# Side-chain changes in a minibinder against the UPF0235 protein ASD58_24225

The starting design was a helical minibinder of 93 residues, modelled with its second and third helices lying against strands and neighbouring loops of the target, the UPF0235 protein ASD58_24225 from Burkholderiales. All structures and outcomes described here were computed by structure prediction, and binding was never measured.

Target sequence: MSRSWCSPLPGGVRLAVQIQPNAKKTEVVGVLDDALKIKLAAQPIEGKANEALVKWLAGALGVSRSAVTLTHGQTNKKKLLEVTGVTLDDVGRLLNRSISV

Starting design: SNMLKKKMKRIINKLFEIAERLEKEDPKKSSLYHEMAIVAKWIADGVDEGDIDSMEDDVAKLREQAKKAGDKELARLIKELEKVFRKLKKLSQ

The two are predicted to dock like this:
């Protein structure tokens, strides 16, 4: 079953996320409006939040930062990213651990 | 109005439909339509939530993407979406 917040691409996936900056620690908190909602430990300054999101996603998915590209929402809390080198199953397992059981 | 919002949703559905139809034949073009359909849906959601002014940047992004793609059907659909958005924004003022 496909998830509304991720979809397949050639060689990877597209992720739809909604960030909430200024958190004490970065964590996935659920799905809202067809996006994966992430509390992000970063200041709500556009460049810093975007850098923190990319860094965190790369780490969580086990890929290099160059594999994670922000394609929409540079100035918006709703963001689209492309991640190469992972499958839909990888993303579901790694970002939504309650499903990976 | 409800008619304008329904027209916006029809455009969004058409974008998703084209993306699905192209998935096998032209995955790169399919991916572009899919991305733009998602953004268009976010615009419609923002309109429904009363956040219409905050959607201006997303509309501008769609116009830029459609122009860069050089795809006449995509450009037509996005231009139509923008016309509906402008009418809804005028009515909200």
């Amino acid at each position: 079953m496909s998830r509304s917040w991720c979809s397949p691409l050639p060689g990877g996936v597209r992720l739809a996320v909604q960030i909430q900056p200024n958190a004490k620690k970065t964590e996935v908190v659920g799905v809202l409006d067809d996006a994966l909602k992430i509390k992000l430990a970063a200041q709500p300054i556009e460049g810093k939040a975007n850098e923190a999101l990319v860094k965190w996603l790369a780490g969580a998915l086990g890929v290099s930062r160059s594999a994670v590209t922000l394609t929409h929402g540079q100035t918006n809390k709703k963001k689209l990213l492309e991640v190469t080198g992972v499958t839909l199953d990888d993303v579901g397992r790694l970002l939504n651990r309650s499903i990976s059981v | 109005s409800n008619m304008l919002k329904k027209k916006m949703k029809r455009i969004i559905n058409k974008l998703f439909e084209i993306a699905e139809r192209l998935e096998k034949e032209d995955p790169k073009k399919s991916s572009l339509y899919h991305e733009m359909a998602i953004v268009a849906k976010w615009i419609a959601d923002g309109v429904d939530e009363g956040d219409i002014d905050s959607m201006e940047d997303d509309v501008a992004k769609l116009r830029e993407q459609a122009k860069k793609a050089g795809d006449k059907e995509l450009a037509r659909l996005i231009k139509e979406l923008e016309k509906v958005f402008r009418k809804l924004k005028k009515l909200s003022q």

On the binder's second helix, Ser31 and His34 hydrogen-bonded to target Arg14, and Glu35 formed a salt bridge with it. Further along, Ile38 rested against target Leu80, Val39 met target His72, and Lys41 paired with target Asp34. Binder Trp42 lay among the target's Ala16, His72, Lys78, Lys79 and Leu80. From the third helix, Asp58 and Lys61 both reached target His72.

## Isoleucine in place of Glu49

With isoleucine in place of Glu49, on the second helix, computed binding was essentially unchanged. The glutamate had sat near the like charge of target Asp33, whereas the isoleucine made no lasting contact. Any repulsion there was probably minor, and the starting design remained the parent sequence.

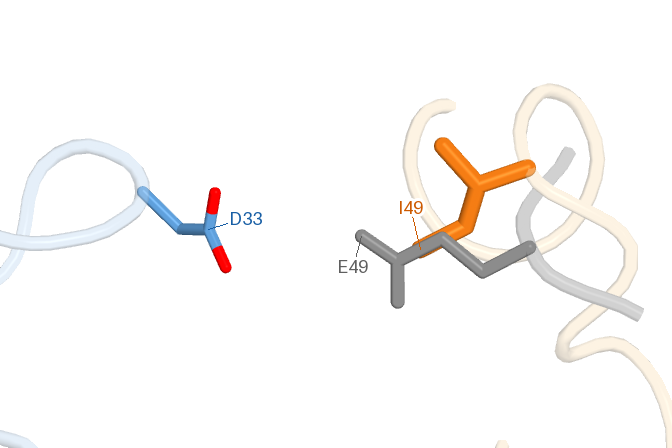
Isoleucine (orange) in place of Glu49 (gray), with target Asp33 (blue). Here and below, any dashes link polar atoms that lie close in one sampled model; the description keeps to bonds found in a majority of the models.

## Glutamate in place of Ser31 and isoleucine in place of Lys61

A variant with glutamate in place of Ser31 and isoleucine in place of Lys61 came out far behind in the prediction. The serine had hydrogen-bonded to target Arg14, and the lysine had leaned on target His72. The variant could not be placed reliably on the target, and neither change could be blamed alone.

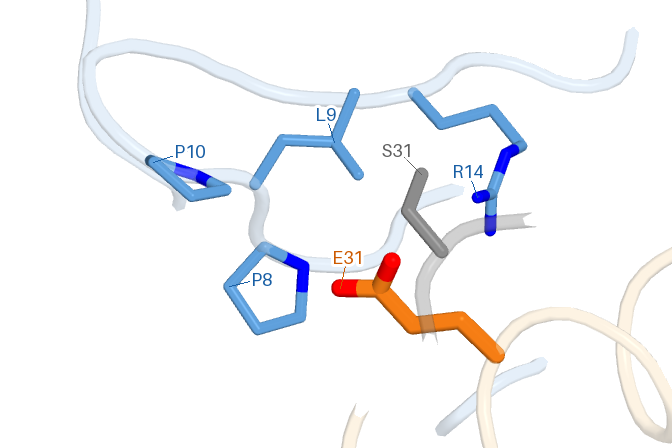
Glutamate in place of Ser31, with target Pro8, Leu9, Pro10 and Arg14.

## Aspartate in place of Glu35

Computed binding fell sharply with aspartate in place of Glu35. The glutamate had bridged to target Arg14 despite lying near target Glu82, and no dependable arrangement emerged without it. Aspartate keeps the charge but is one methylene shorter, which suggested that reach mattered here.

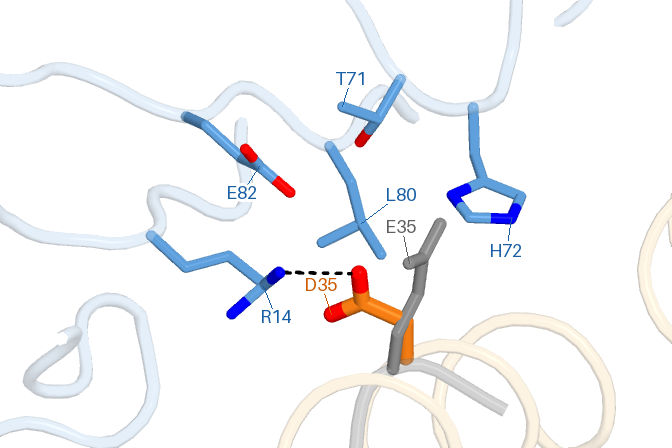
Aspartate in place of Glu35, with target Arg14, His72, Leu80 and Glu82.

## Asparagine in place of Val39

Asparagine in place of Val39 also sent computed binding far down. Valine had rested against target His72, while the variant's position was uncertain. A polar amide may have been costly to bury where a small hydrophobic group had fitted.

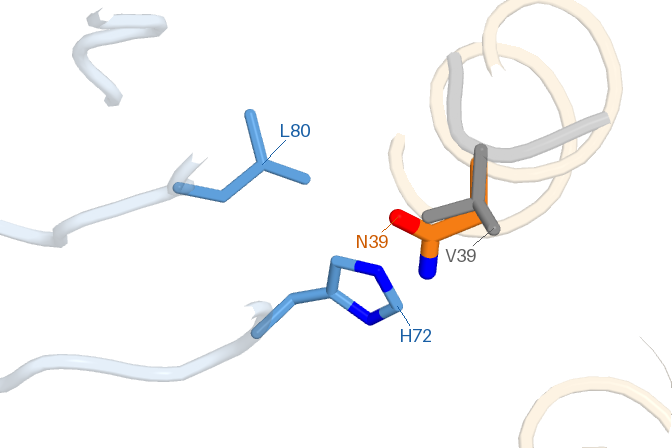
Asparagine in place of Val39, overlaid on the parent's pose, with target His72 and Leu80.

## Lysine in place of Ile38

The prediction put lysine in place of Ile38 far behind the parent sequence. Isoleucine had made a nonpolar contact with target Leu80, and the variant yielded no trustworthy complex. A positive charge was plausibly unwelcome beside that leucine and near target Arg14.

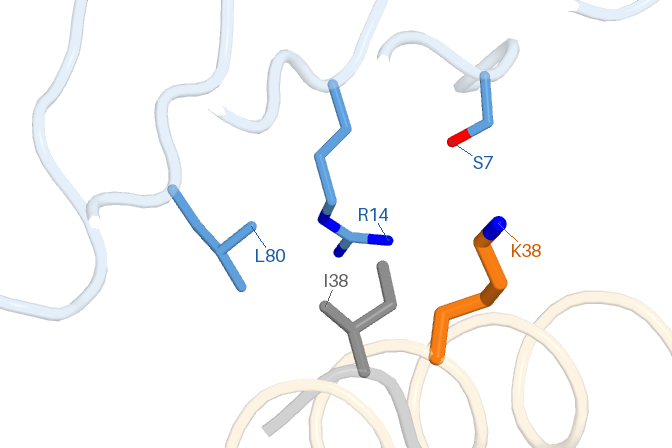
Lysine in place of Ile38, with target Ser7, Arg14 and Leu80.

## Arginine in place of Lys41

Arginine in place of Lys41 came out about level in the prediction and was not retained. Both side chains formed a salt bridge with target Asp34, so either positive group appeared adequate beside this loop.

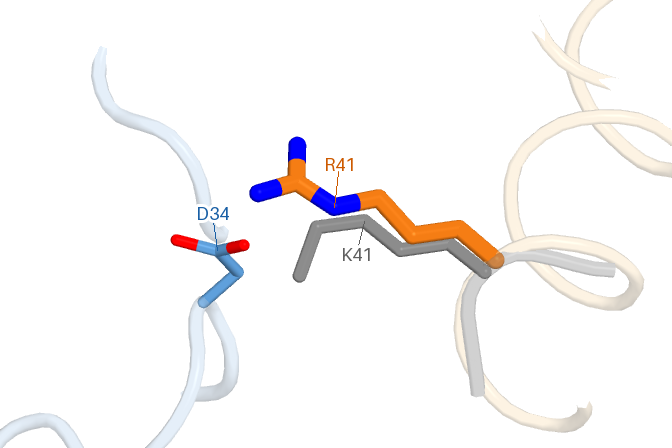
Arginine in place of Lys41, with target Asp34.

## Glutamine in place of Glu35 and tyrosine in place of Val39

Combining glutamine in place of Glu35 with tyrosine in place of Val39 lowered computed binding greatly. Glutamine lacked the charge that had paired with target Arg14, and tyrosine put a large ring where valine had met target His72. Either could have done the damage, but the modelled complex was too uncertain to show how.

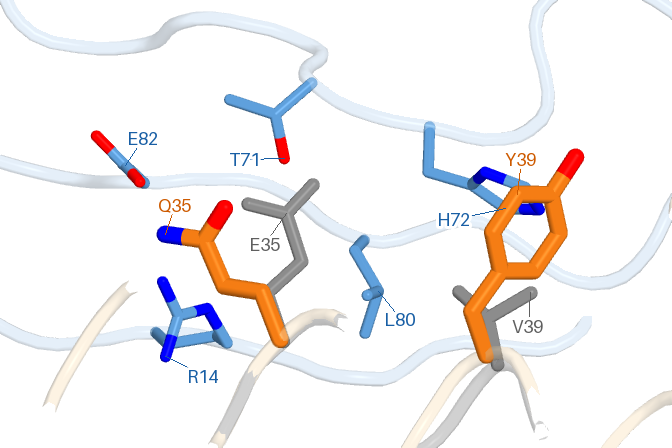
Glutamine in place of Glu35 and tyrosine in place of Val39, overlaid on the parent's pose, with target Arg14, His72 and Leu80.

## Isoleucine in place of Glu35 and phenylalanine in place of Trp42

With isoleucine in place of Glu35 and phenylalanine in place of Trp42, the design came out behind in the prediction. Its placement was unresolved. Isoleucine could not keep the salt bridge to target Arg14, and phenylalanine offered less surface to the patch around target Lys78 and Leu80, although their separate costs remained unknown.

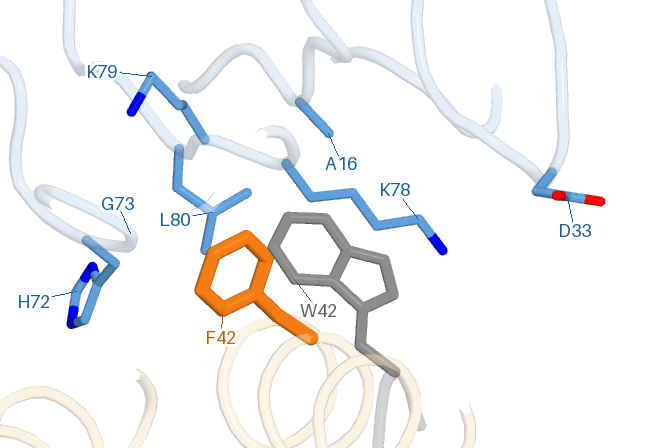
Phenylalanine in place of Trp42, with target Ala16, His72, Lys78, Lys79 and Leu80.

## Asparagine in place of Asp58 and tyrosine in place of Lys61

Computed binding went up greatly with asparagine in place of Asp58 and tyrosine in place of Lys61, both on the third helix. Asparagine preserved the hydrogen bond to target His72, while tyrosine lay against that histidine, as lysine had, and also reached target Leu80.

The binder shifted as well. Its Glu23 met target Met1, and its Glu35 settled against target Arg14 and Leu80, away from target Glu82. Binder His34 gave up its hydrogen bond to target Arg14, and binder Ile38 left target Leu80. Broader aromatic packing was a plausible contributor, but the changes were not tested apart. Both passed into the new parent sequence.

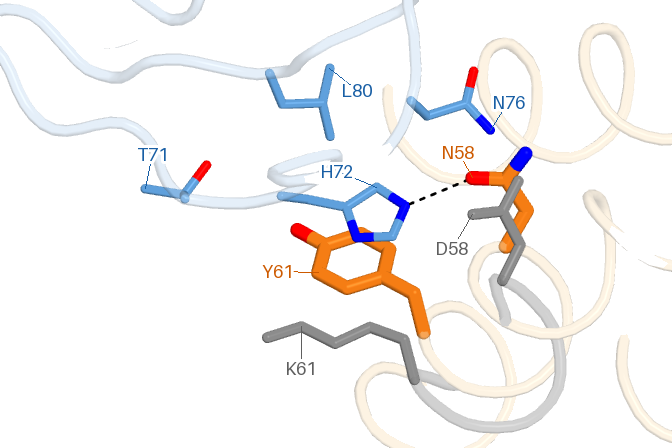
Asparagine in place of Asp58 and tyrosine in place of Lys61, with target Thr71, His72, Asn76 and Leu80.

## Glutamate in place of Ile12

Glutamate in place of Ile12, on the first helix, came out ahead in the prediction. Isoleucine had made no persistent contact, whereas glutamate formed a salt bridge with Arg3 in the target's N-terminal loop. The gain probably came from adding a charge pair without sacrificing an existing contact, and this variant became the parent sequence.

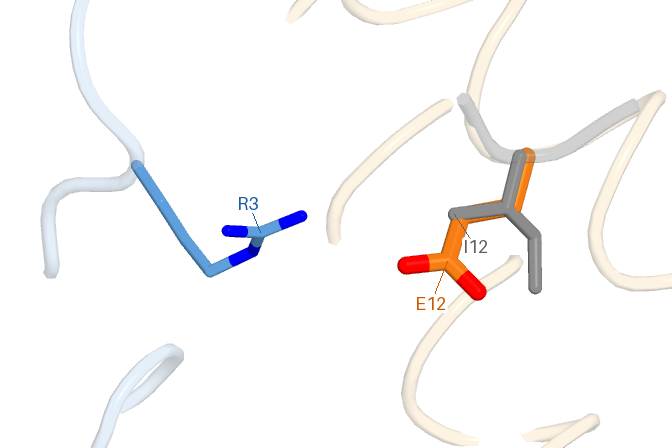
Glutamate in place of Ile12, with target Arg3.

## Tyrosine in place of Asp57

Tyrosine in place of Asp57, on the third helix, brought computed binding down. In the parent sequence, the aspartate had hydrogen-bonded to target Thr75. Tyrosine instead touched target His72, Gly73 and Asn76 and hydrogen-bonded to target Gly73 and Gln74. Binder Ser54 gained a hydrogen bond to target Asn76, but binder Tyr61 lost contact with target Leu80. The new interactions were apparently worth less than those they displaced.

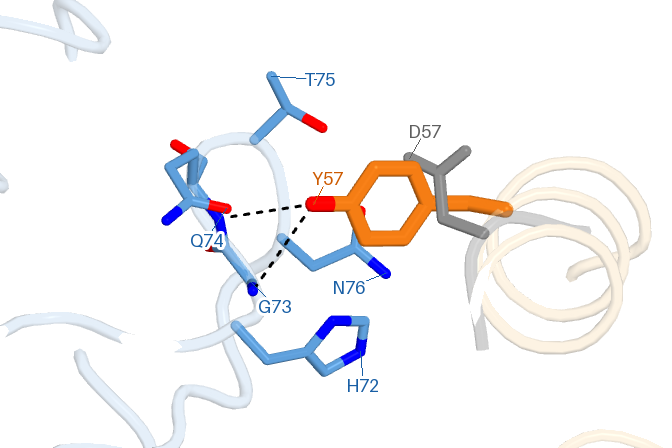
Tyrosine in place of Asp57, with target His72 through Asn76.

## Aspartate in place of Ser1 and alanine in place of Met36

The variant carrying aspartate in place of Ser1 and alanine in place of Met36 fell far behind in the prediction and had no reliable placement. Neither the terminal serine nor the methionine on the second helix had steadily touched the target, so the contacts did not explain the loss.

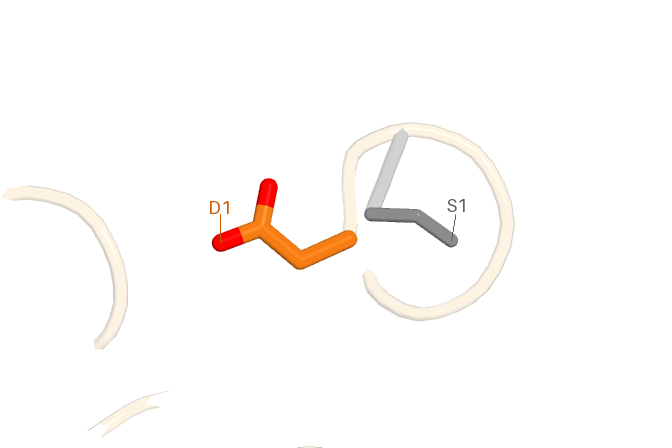
Aspartate in place of Ser1, overlaid on the parent's pose, with no target residue near enough to draw.

## Glutamate in place of Asp48

Computed binding held roughly steady with glutamate in place of Asp48. Neither side chain engaged the target consistently from this second-helix position, and the parent sequence was kept.

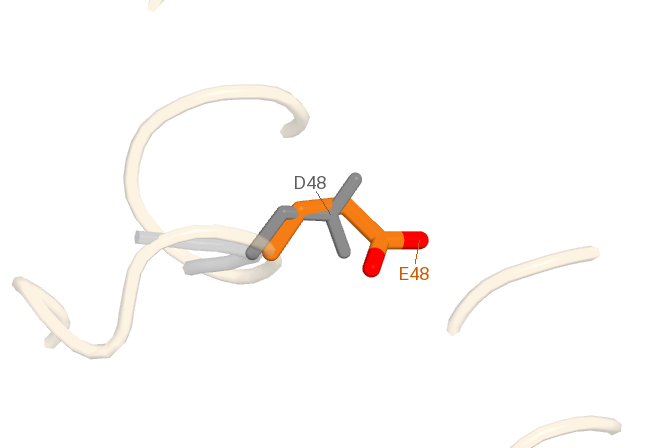
Glutamate in place of Asp48, with no target residue near enough to draw.

## Histidine in place of Val39 and of Asp57

Histidine in place of both Val39 and Asp57 left the design far behind in the prediction. In the parent sequence, the valine only grazed target Leu80, while the aspartate hydrogen-bonded to target Thr75. The histidines' contacts could not be established. Both positions had responded poorly to single changes, so either might have contributed.

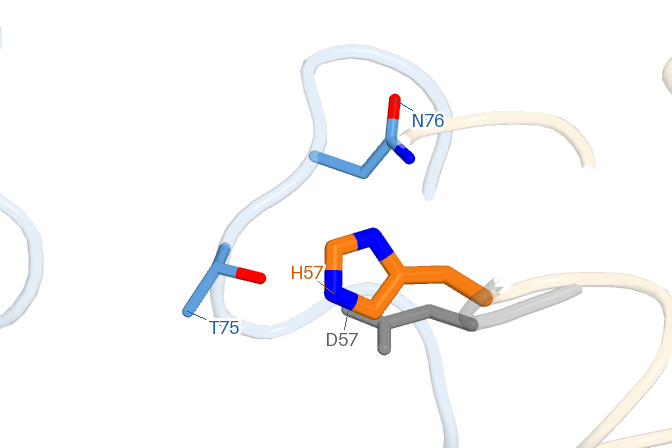
Histidine in place of Asp57, overlaid on the parent's pose, with target Thr75 and Asn76.

## Aspartate in place of Trp42

A steep drop in computed binding came with aspartate in place of Trp42. Tryptophan had nestled among target Ala16, Asp34, Lys78, Lys79 and Leu80, also hydrogen-bonding to that aspartate. The variant found no convincing position, probably because a short acid could not fill the indole's space and would repel target Asp34.

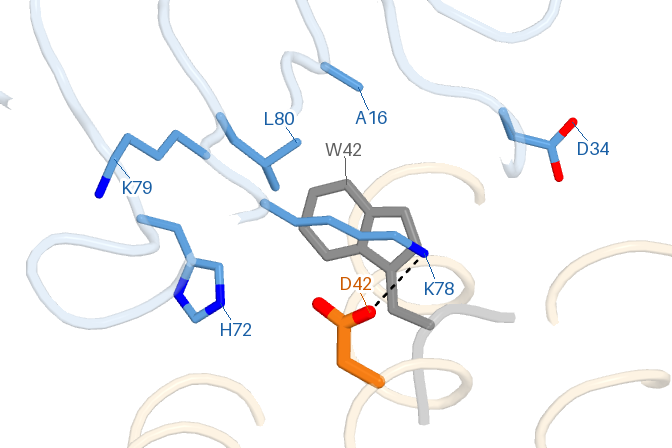
Aspartate in place of Trp42, with target Ala16, Asp34, Lys78, Lys79 and Leu80.

## Aspartate in place of Phe16 and valine in place of Glu20

On the first helix, aspartate in place of Phe16 together with valine in place of Glu20 lowered computed binding. Phenylalanine had lain against target Arg3. Aspartate kept that contact and added a salt bridge, and binder His34 also came to touch and hydrogen-bond to the arginine. Position 20 had no stable target contact in either form. The contacts did not account for the decline, though both new residues generally suit helices less well than those they replaced.

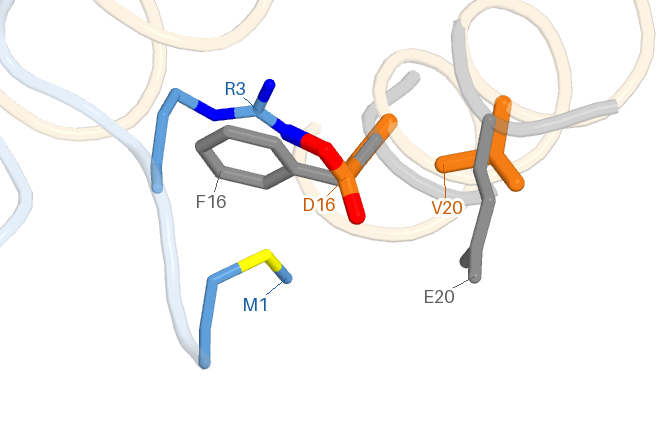
Aspartate in place of Phe16 and valine in place of Glu20, with target Met1 and Arg3.

## The final design and the target's preferences

The best design carried glutamate in place of Ile12, asparagine in place of Asp58 and tyrosine in place of Lys61. It came out far ahead of the start in the prediction, with a confidently modelled interface.

Final design: SNMLKKKMKRIENKLFEIAERLEKEDPKKSSLYHEMAIVAKWIADGVDEGDIDSMEDNVAYLREQAKKAGDKELARLIKELEKVFRKLKKLSQ

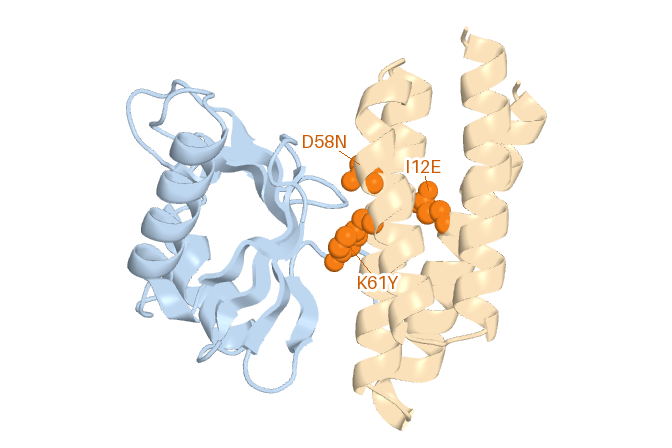
The final complex, with the target in pale blue, the binder in pale orange and the changed side chains Glu12, Asn58 and Tyr61 as orange spheres.

The predictions favored a second helix with tryptophan at position 42, covering the patch around target Ala16 and Leu80, and glutamate at 35, joining Ser31 in holding target Arg14. They preferred hydrophobic isoleucine at 38 and valine at 39, while lysine and arginine served about equally at 41. On the third helix, they favored Asn58 and Tyr61 together against target His72, with the ring extending to target Leu80, and Asp57 beside target Thr75. On the first, they favored glutamate at 12 to pair with target Arg3, alongside the retained Phe16.

The changes to avoid, by these predictions, were a shorter acid at 35, a positive charge at 38, a polar amide at 39, a small acid at 42 and a bulky ring at 57, even where that ring brought new contacts.